# Designing a minibinder for a Campylobacter acyl carrier protein

The target was acyl carrier protein from Campylobacter.

Target sequence: MEKILEIVSRISKISKKDLIAHADDPMQWSSFTHIEIIMALEEEFECVFDENEIIEMKTLNKIHHFVEKKIDQ

Starting binder: SVREAFRRTARELLRAKAASGRPTARELVGILLHAGLLVLREARRRGELPRNPEAIQAYFDVVDRYERRAEREPTLPVDEIIRDLDRALP

The predicted pose of the binder on its target:
Amino acid sequence: MEKILEIVSRISKISKKDLIAHADDPMQWSSFTHIEIIMALEEEFECVFDENEIIEMKTLNKIHHFVEKKIDQ
Amino acid sequence: SVREAFRRTARELLRAKAASGRPTARELVGILLHAGLLVLREARRRGELPRNPEAIQAYFDVVDRYERRAEREPTLPVDEIIRDLDRALP
């Protein structure tokens, strides 16, 4: 969770405090920012997300869910 | 080039999806996002990913436009998307 939060905060430029406060709220970021976050998560956790997962990964909690699902495999 | 890679990858995936059924607007946006990811993954793997290239901006501007349309339109015109990509990525 801590590494996920660091990555999302750094790339989105939204503070960790604001991310946590709105952890279930869909992020209002550009599609490029979204893809940058996906790529950074793939590199950090050595995983690959597919198109059905990417489109769902728009909240902090959803991102956490999909990352955890990949590393538990 | 990255410009050609975006145009060709997106066109191929969009046409394949349209040939397999009648995709929703959300599915087509997912294809555009996935195409962008595939191109950028490959560019990074080759050490060719510039931070702010014109091609990246041009591609994702098109994606953002269709993502907004998908919020109010249940389907999107695949041929129009392809023409917009060709125009943005000559």

All structures and binding changes described here were predicted by computation, and none was observed in an experiment.

## Along the binder's second helix

The first candidate changed the binder's Leu37 to Lys. The leucine had rested against the target's Ile35, Ile38, Met39 and Ile54. In this variant, the predicted hold on the target was stronger, and it became the incumbent. Lysine gave up Ile38 but kept the other hydrophobic partners, formed a salt bridge with the target's Glu42, and took over a hydrogen bond to the target's Phe49 backbone from the binder's Arg41. It probably suited the site because its carbon stem could cover greasy surface while its charged tip reached polar groups.

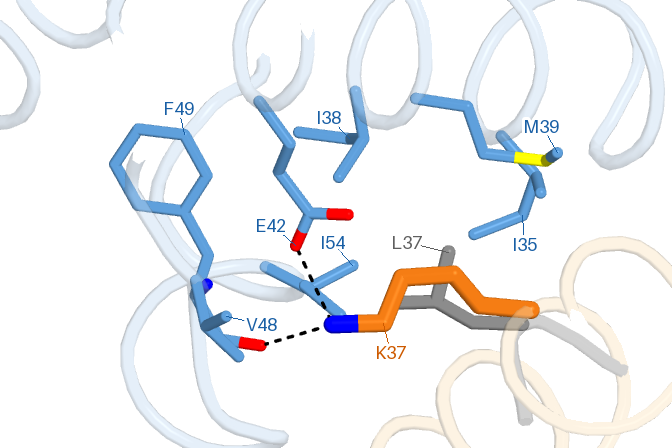
Leu37 to Lys, with the old side chain gray, the new one orange, and target residues including Ile35, Met39, Glu42 and Phe49 blue. Throughout, dashed lines are the polar contacts of just the one model drawn; the description keeps to bonds found in a majority of the models.

Next came Arg26 to Ile, replacing a binder residue that lay against the target's Ile55 and paired with its Glu56. I read this as a non-event for predicted binding, and the incumbent stayed. Isoleucine kept the Ile55 contact without the salt bridge, suggesting that the charge pair contributed little.

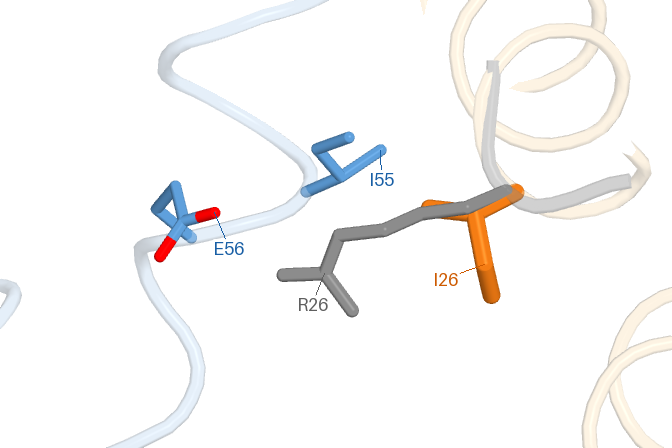
Arg26 to Ile, beside the target's Ile55 and Glu56.

The binder's Leu33, which in the incumbent touched the target's Ser31, Ile35 and Ile54, was then changed to Trp. Put simply, the mutation was predicted to make the binder stick far less tightly. Tryptophan kept those partners and added the target's His34 and Lys58, but the binder's Phe60, Val63 and Asp64, on helix 3, each lost an interaction with Ser31. The bulky ring may have gained its contacts by crowding that helix.

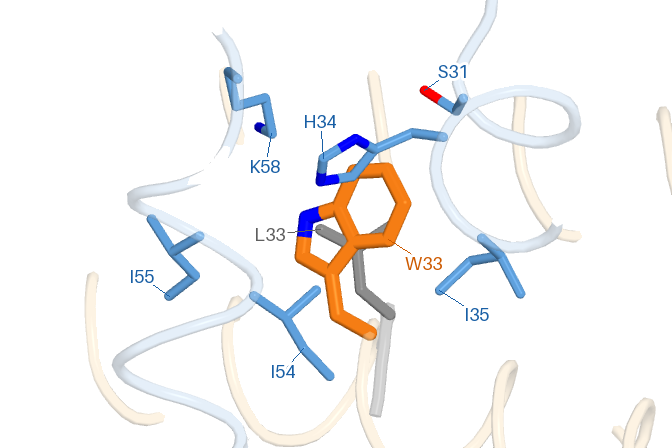
Leu33 to Trp, among the target's Ser31, His34, Ile35, Ile54 and Lys58.

The following candidate combined Arg26 to Leu with Gly30 to Arg. Arg26 had met the target's Ile55 and Glu56, while Gly30 only grazed its Glu51 and Ile55. The modelled hold was much weaker. Leu26 kept Ile55 and Arg30 pressed against Glu51 and Ile55, but the binder's Leu33 lost the target's Ser31 and Ile54. Since position 26 had tolerated isoleucine, I suspected a lack of room at position 30, though neither mutation was tried alone.

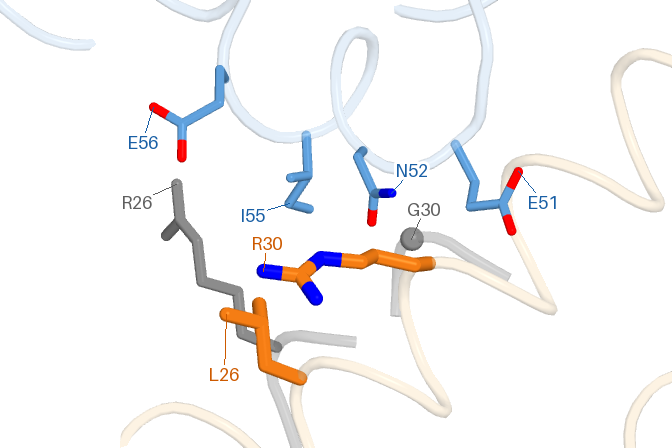
Gly30 to Arg and Arg26 to Leu, near the target's Glu51, Ile55 and Glu56.

## Both helices around the target's Ser31 and Phe32

On the binder's helix 3, Ile56 to Tyr was paired with Glu67 to Asp. The old residues had leaned on the target's Phe32 and formed a salt bridge with its Lys58, respectively. As I saw it, the pair was neutral for predicted binding, and it was not kept. Both interactions survived, plausibly because tyrosine still offered a nonpolar face and aspartate a negative charge.

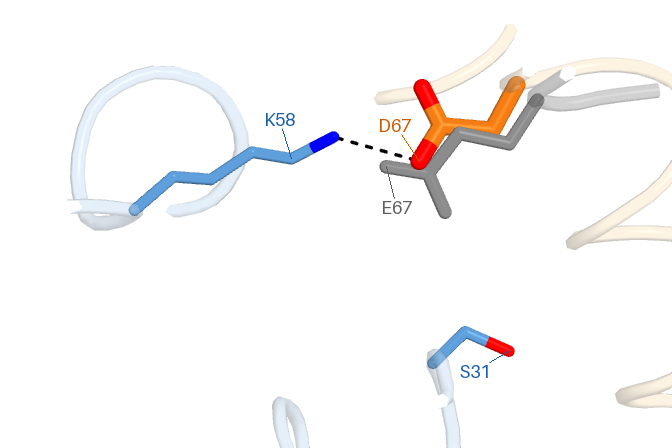
Glu67 to Asp, with the target's Ser31 and Lys58.

Another candidate made Arg26 to Phe and Leu33 to Val, altering the binder's contacts with the target's Ile55 and Glu56 and with its Ser31, Ile35 and Ile54. In short, this binder was expected to stick much less tightly. Phe26 hardly reached Ile55, Val33 retained only Ile35, and the backbone of the binder's Phe60 lost its hydrogen bond to Ser31. Valine looked too short for the site, but this pair could not separate the effects.

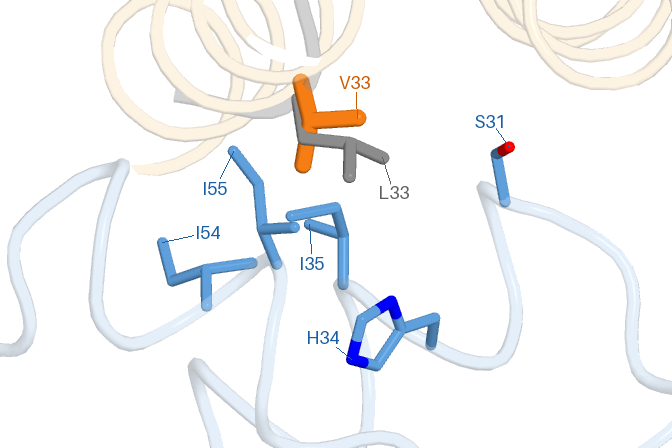
Leu33 to Val, near the target's Ser31, Ile35 and Ile54.

Leu33 to Gly came with Glu67 to His, replacing the binder residue nestled among the target's Ser31, Ile35 and Ile54 and the one paired with its Lys58. The computed hold was far weaker. Gly33 merely brushed Ile35, His67 made a hydrogen bond to Lys58 in place of the salt bridge, and the Phe60 backbone bond disappeared again. Glycine both leaves a hollow and tends to destabilize helices, making it the likelier cause.

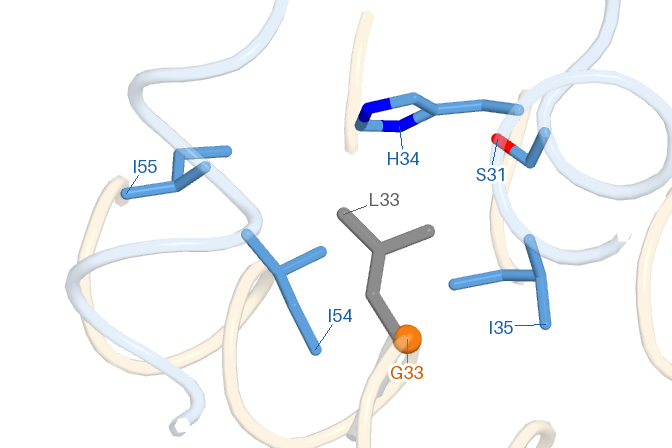
Leu33 to Gly, near the target's Ser31, Ile35 and Ile54.

The next pair was Arg41 to Met and Phe60 to Gln. The binder's Arg41 had touched the target's Met39 and paired with its Glu42; Phe60 had covered the target's Ser31, Phe32 and Ile35. To my eye, this was a loss for predicted binding. Met41 kept only Met39, while Gln60 traded its packing for hydrogen bonds to the target's Ser30 and Phe32 backbone. A polar amide was probably a poor cover for this largely hydrophobic patch, although the missing salt bridge could also have mattered.

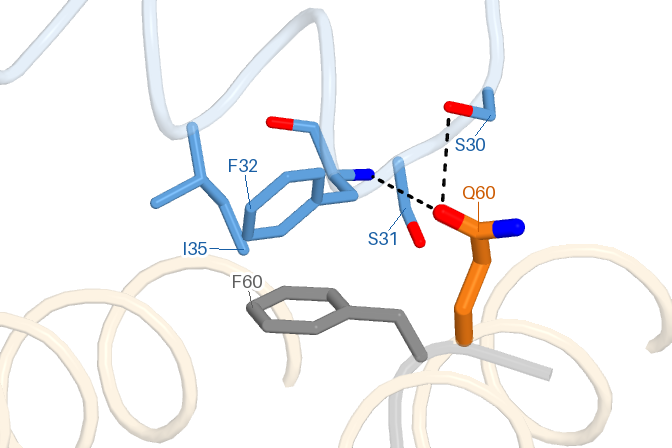
Phe60 to Gln, beside the target's Ser30, Ser31, Phe32 and Ile35.

## The target's Ile35 and Ile54 patch

Leu33 to Lys and Lys37 to Arg were tried together. Both original binder residues had touched the target's Ile35 and Ile54, with Lys37 also reaching its Met39, Glu42 and Phe49. Put plainly, the binder was predicted to stick far less tightly. Arg37 kept the polar links but lost both isoleucines. Lys33 lost Ile54 too, hydrogen-bonded to the target's His34, and sat near the like charge of its Lys58. Either the uncovered hydrophobic surface or that repulsion could have been costly.

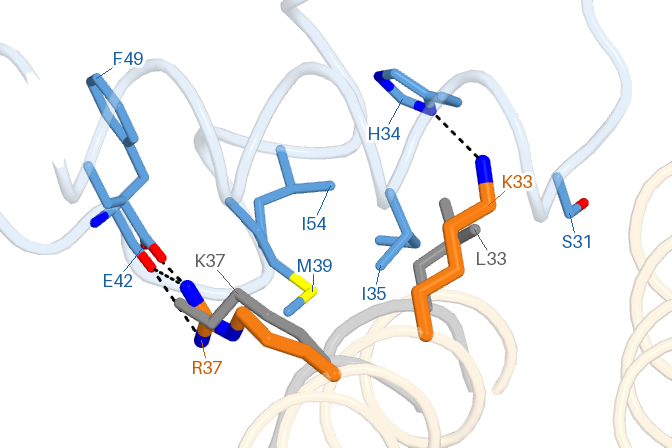
Lys37 to Arg and Leu33 to Lys, with the target's His34, Ile35, Glu42 and Ile54.

Leu33 to Lys was then made alone, at the same position facing the target's Ser31, Ile35 and Ile54. In this variant, the predicted hold was essentially unchanged, and the incumbent remained. Lysine kept all of leucine's partners and bonded to the target's His34, despite the nearby Lys58. This pointed to Arg37 as the previous candidate's problem, at least alongside Lys33. The binder's Phe60 lost its backbone bond here too, so that loss alone could hardly explain the earlier declines.

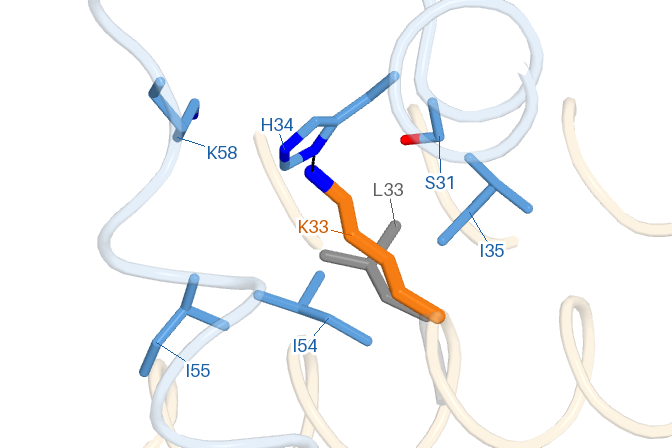
Leu33 to Lys, among the target's Ser31, His34, Ile35, Ile54 and Lys58.

Lys37 to Tyr was combined with Glu67 to Arg, replacing the binder residues that formed salt bridges with the target's Glu42 and Lys58. I counted this as a loss for modelled binding. Tyr37 covered the hydrophobic patch and hydrogen-bonded to Glu42, but made neither the salt bridge nor the bond to the target's Phe49 backbone. The binder's Arg41 also lost Glu42, and Arg67 turned to the target's Trp29 backbone and Ser31. The missing charge pairs offered a plausible explanation, without singling out either mutation.

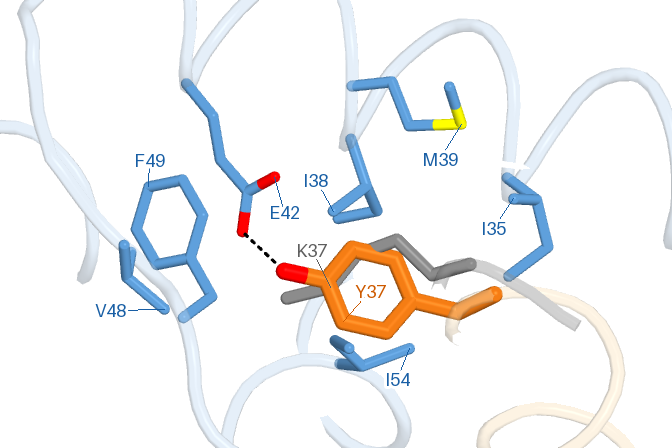
Lys37 to Tyr, with the target's Ile35, Ile38, Met39, Glu42, Phe49 and Ile54.

## The flanks at the target's Phe32 and Met39

Ile56 to Met altered the binder residue resting on the target's Phe32. Simply put, the binder was expected to stick about as before, and the mutation was set aside. Methionine made the same contact, as tyrosine had, suggesting that this position accepted nonpolar surfaces of varied shape.

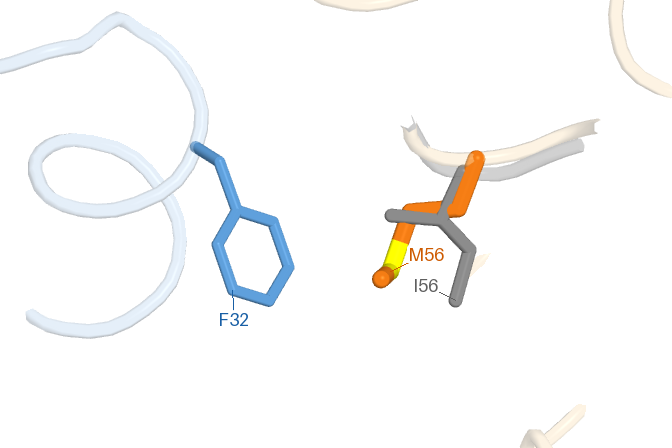
Arg41's neighbor aside, Ile56 to Met is shown against the target's Phe32.

Arg41 to Gln replaced the binder residue that lay on the target's Met39 and paired with its Glu42. The computed hold stayed about level, leaving the incumbent in place. Glutamine kept Met39 and hydrogen-bonded to Glu42. A positive charge seemed unnecessary here, perhaps because the binder's Lys37 already supplied one.

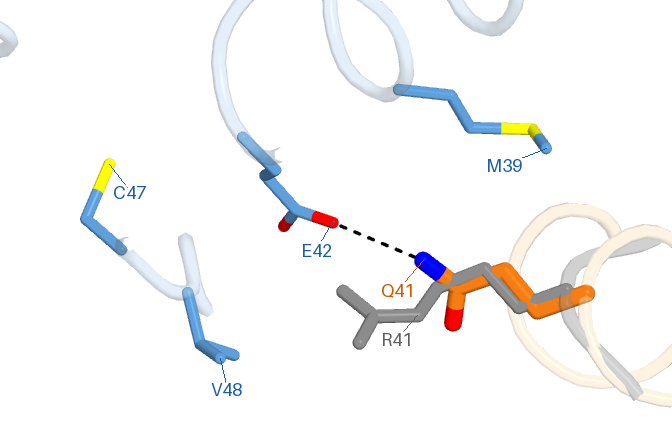
Arg41 to Gln, beside the target's Met39 and Glu42.

Phe60 to Met came with Glu67 to Asn. The binder's ring had covered the target's Ser31, Phe32 and Ile35, and its glutamate had paired with the target's Lys58. In my reading, predicted binding was unaffected, and neither mutation was kept. Met60 preserved the packing and Asn67 hydrogen-bonded to Lys58. Set beside the glutamine candidate, this suggested that position 60 needed hydrophobic bulk but not necessarily a ring.

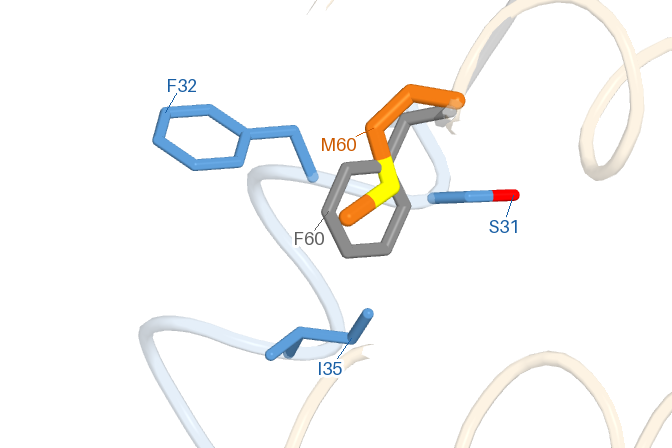
Phe60 to Met, against the target's Ser31, Phe32 and Ile35.

## Helix 2 between the target's Glu42 and Glu51

His34 to Gln was paired with Lys37 to Leu, the starting residue. The binder's His34 had touched the target's Glu51, while Lys37 had spanned its hydrophobic patch, Glu42 and Phe49. In a word, the predicted grip was much looser. Gln34 still met Glu51, but Leu37 touched only the target's Ile35, Ile38 and Met39. Losing lysine's polar links probably contributed, consistent with the first candidate, though glutamine's share was unknown.

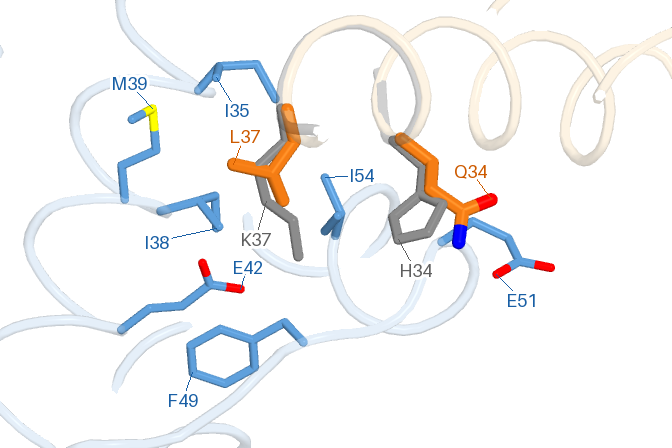
Lys37 to Leu and His34 to Gln, with the target's Ile35, Met39, Glu42, Phe49 and Glu51.

Leu33 to Val was next tried alone, at the binder position touching the target's Ser31, Ile35 and Ile54. The modelled hold was far weaker. Valine again reached only Ile35, and the binder's Arg26 lost its salt bridge. This mutation was thus enough for a large predicted loss without Phe26, probably because a short, branched side chain could not span the site as leucine or lysine did.

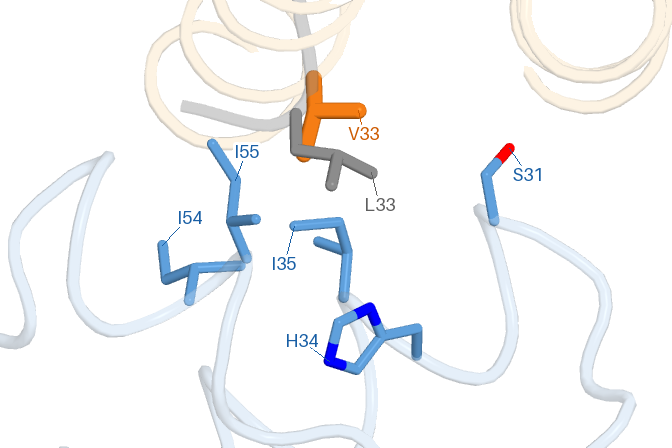
Leu33 to Val, with the target's Ser31, His34, Ile35 and Ile54.

Leu33 to Gly and Lys37 to Pro together replaced the binder residues covering the target's Ile35 and Ile54. I took this as a large loss for predicted binding. Gly33 made no lasting contact, Pro37 touched only Ile35, and the binder shifted on the target, its Arg26 losing contact with Ile55 and Glu56. New hydrogen bonds elsewhere apparently could not make up for the missing side chains, and both replacements tend to disrupt helices.

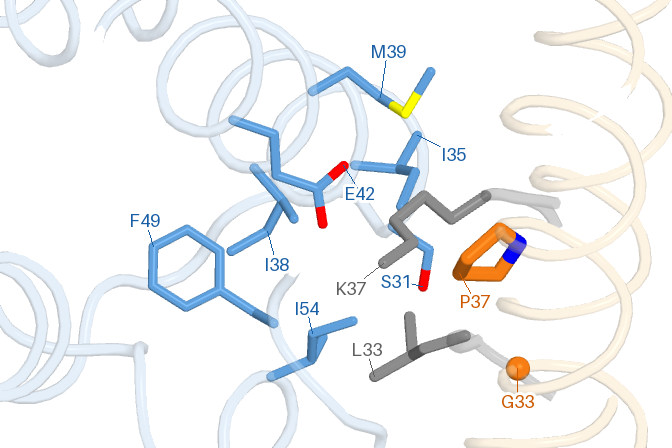
Lys37 to Pro and Leu33 to Gly, near the target's Ser31, Ile35, Glu42 and Ile54.

Another candidate joined His34 to Tyr with Arg41 to Tyr. The binder's histidine had touched the target's Glu51, and its arginine the target's Met39 and Glu42. Put simply, the pair was predicted to make the binder stick more tightly, and this became the incumbent. Tyr34 spread across the target's Asp50, Glu51 and Ile54. Tyr41 lay on Met39 and hydrogen-bonded to that residue's backbone and to Glu42. Broad rings with polar tips plausibly suited these mixed surfaces, but the gain belonged to the pair.

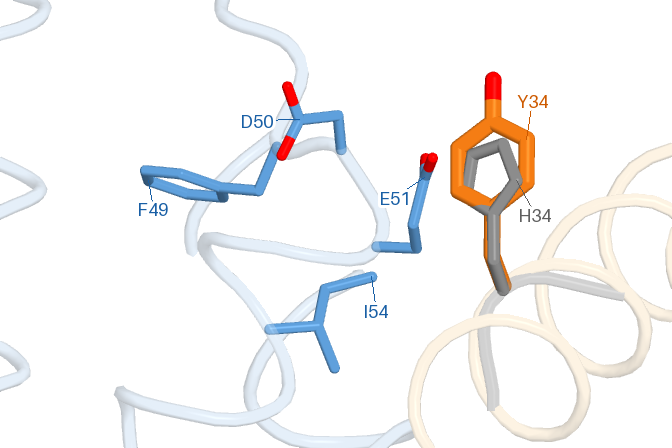
His34 to Tyr, beside the target's Phe49, Asp50, Glu51 and Ile54.

In that incumbent, Tyr34 to Leu replaced the ring lying over the target's Asp50, Glu51 and Ile54. The predicted hold was about the same, so tyrosine stayed. Leu34 touched only Glu51, and the binder's Tyr41 lost its bond to the target's Met39 backbone. Those extra contacts therefore seemed dispensable. This hinted that Tyr41 mattered more, but it was never tested with the original histidine.

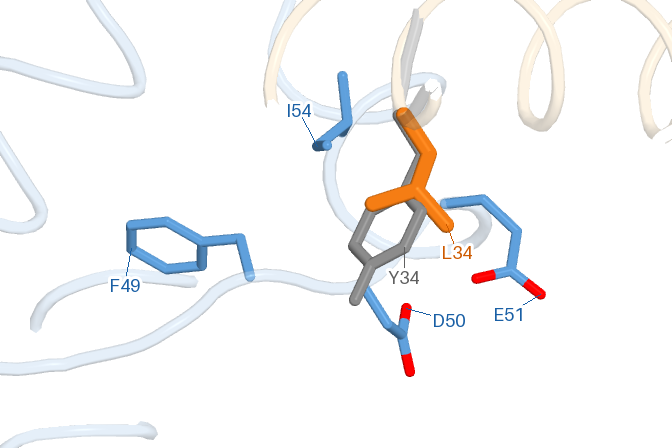
Tyr34 to Leu, beside the target's Asp50, Glu51 and Ile54.

## The whole interface

The best design carried Leu37 to Lys, His34 to Tyr and Arg41 to Tyr. It was predicted to bind far better than the starting binder, with a confidently modelled interface.

Final binder: SVREAFRRTARELLRAKAASGRPTARELVGILLYAGKLVLYEARRRGELPRNPEAIQAYFDVVDRYERRAEREPTLPVDEIIRDLDRALP

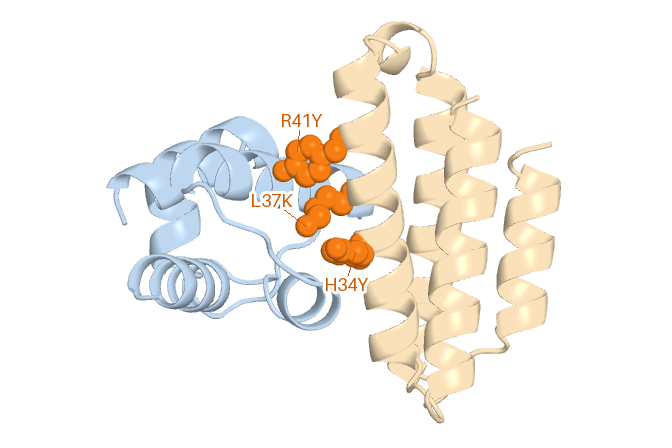
The final complex, with the target pale blue, the binder pale orange, and side chains that differ from the start as orange spheres.

The predictions favored a binder that covered the target's Phe32, Ile35, Met39 and Ile54 while meeting the polar groups around them. Binder positions 33 and 37 appeared to carry the interface. Position 33 needed a slim side chain with enough reach, leucine or lysine, whereas valine and tryptophan were heavily penalized. At 37 the predictions preferred lysine, which combined hydrophobic packing with bonds to the target's Glu42 and Phe49 backbone. On helix 3, they favored a large nonpolar residue at 60, either phenylalanine or methionine.

The surrounding binder positions were more forgiving. Tyrosine at 41 was favored alongside tyrosine or leucine at 34, position 56 accepted several nonpolar shapes, and the salt bridges at 26 and 67 seemed optional. On the less certain evidence of paired mutations, the predictions argued against glycine at 33, arginine or proline at 37, a large residue at 30, and glutamine at 60.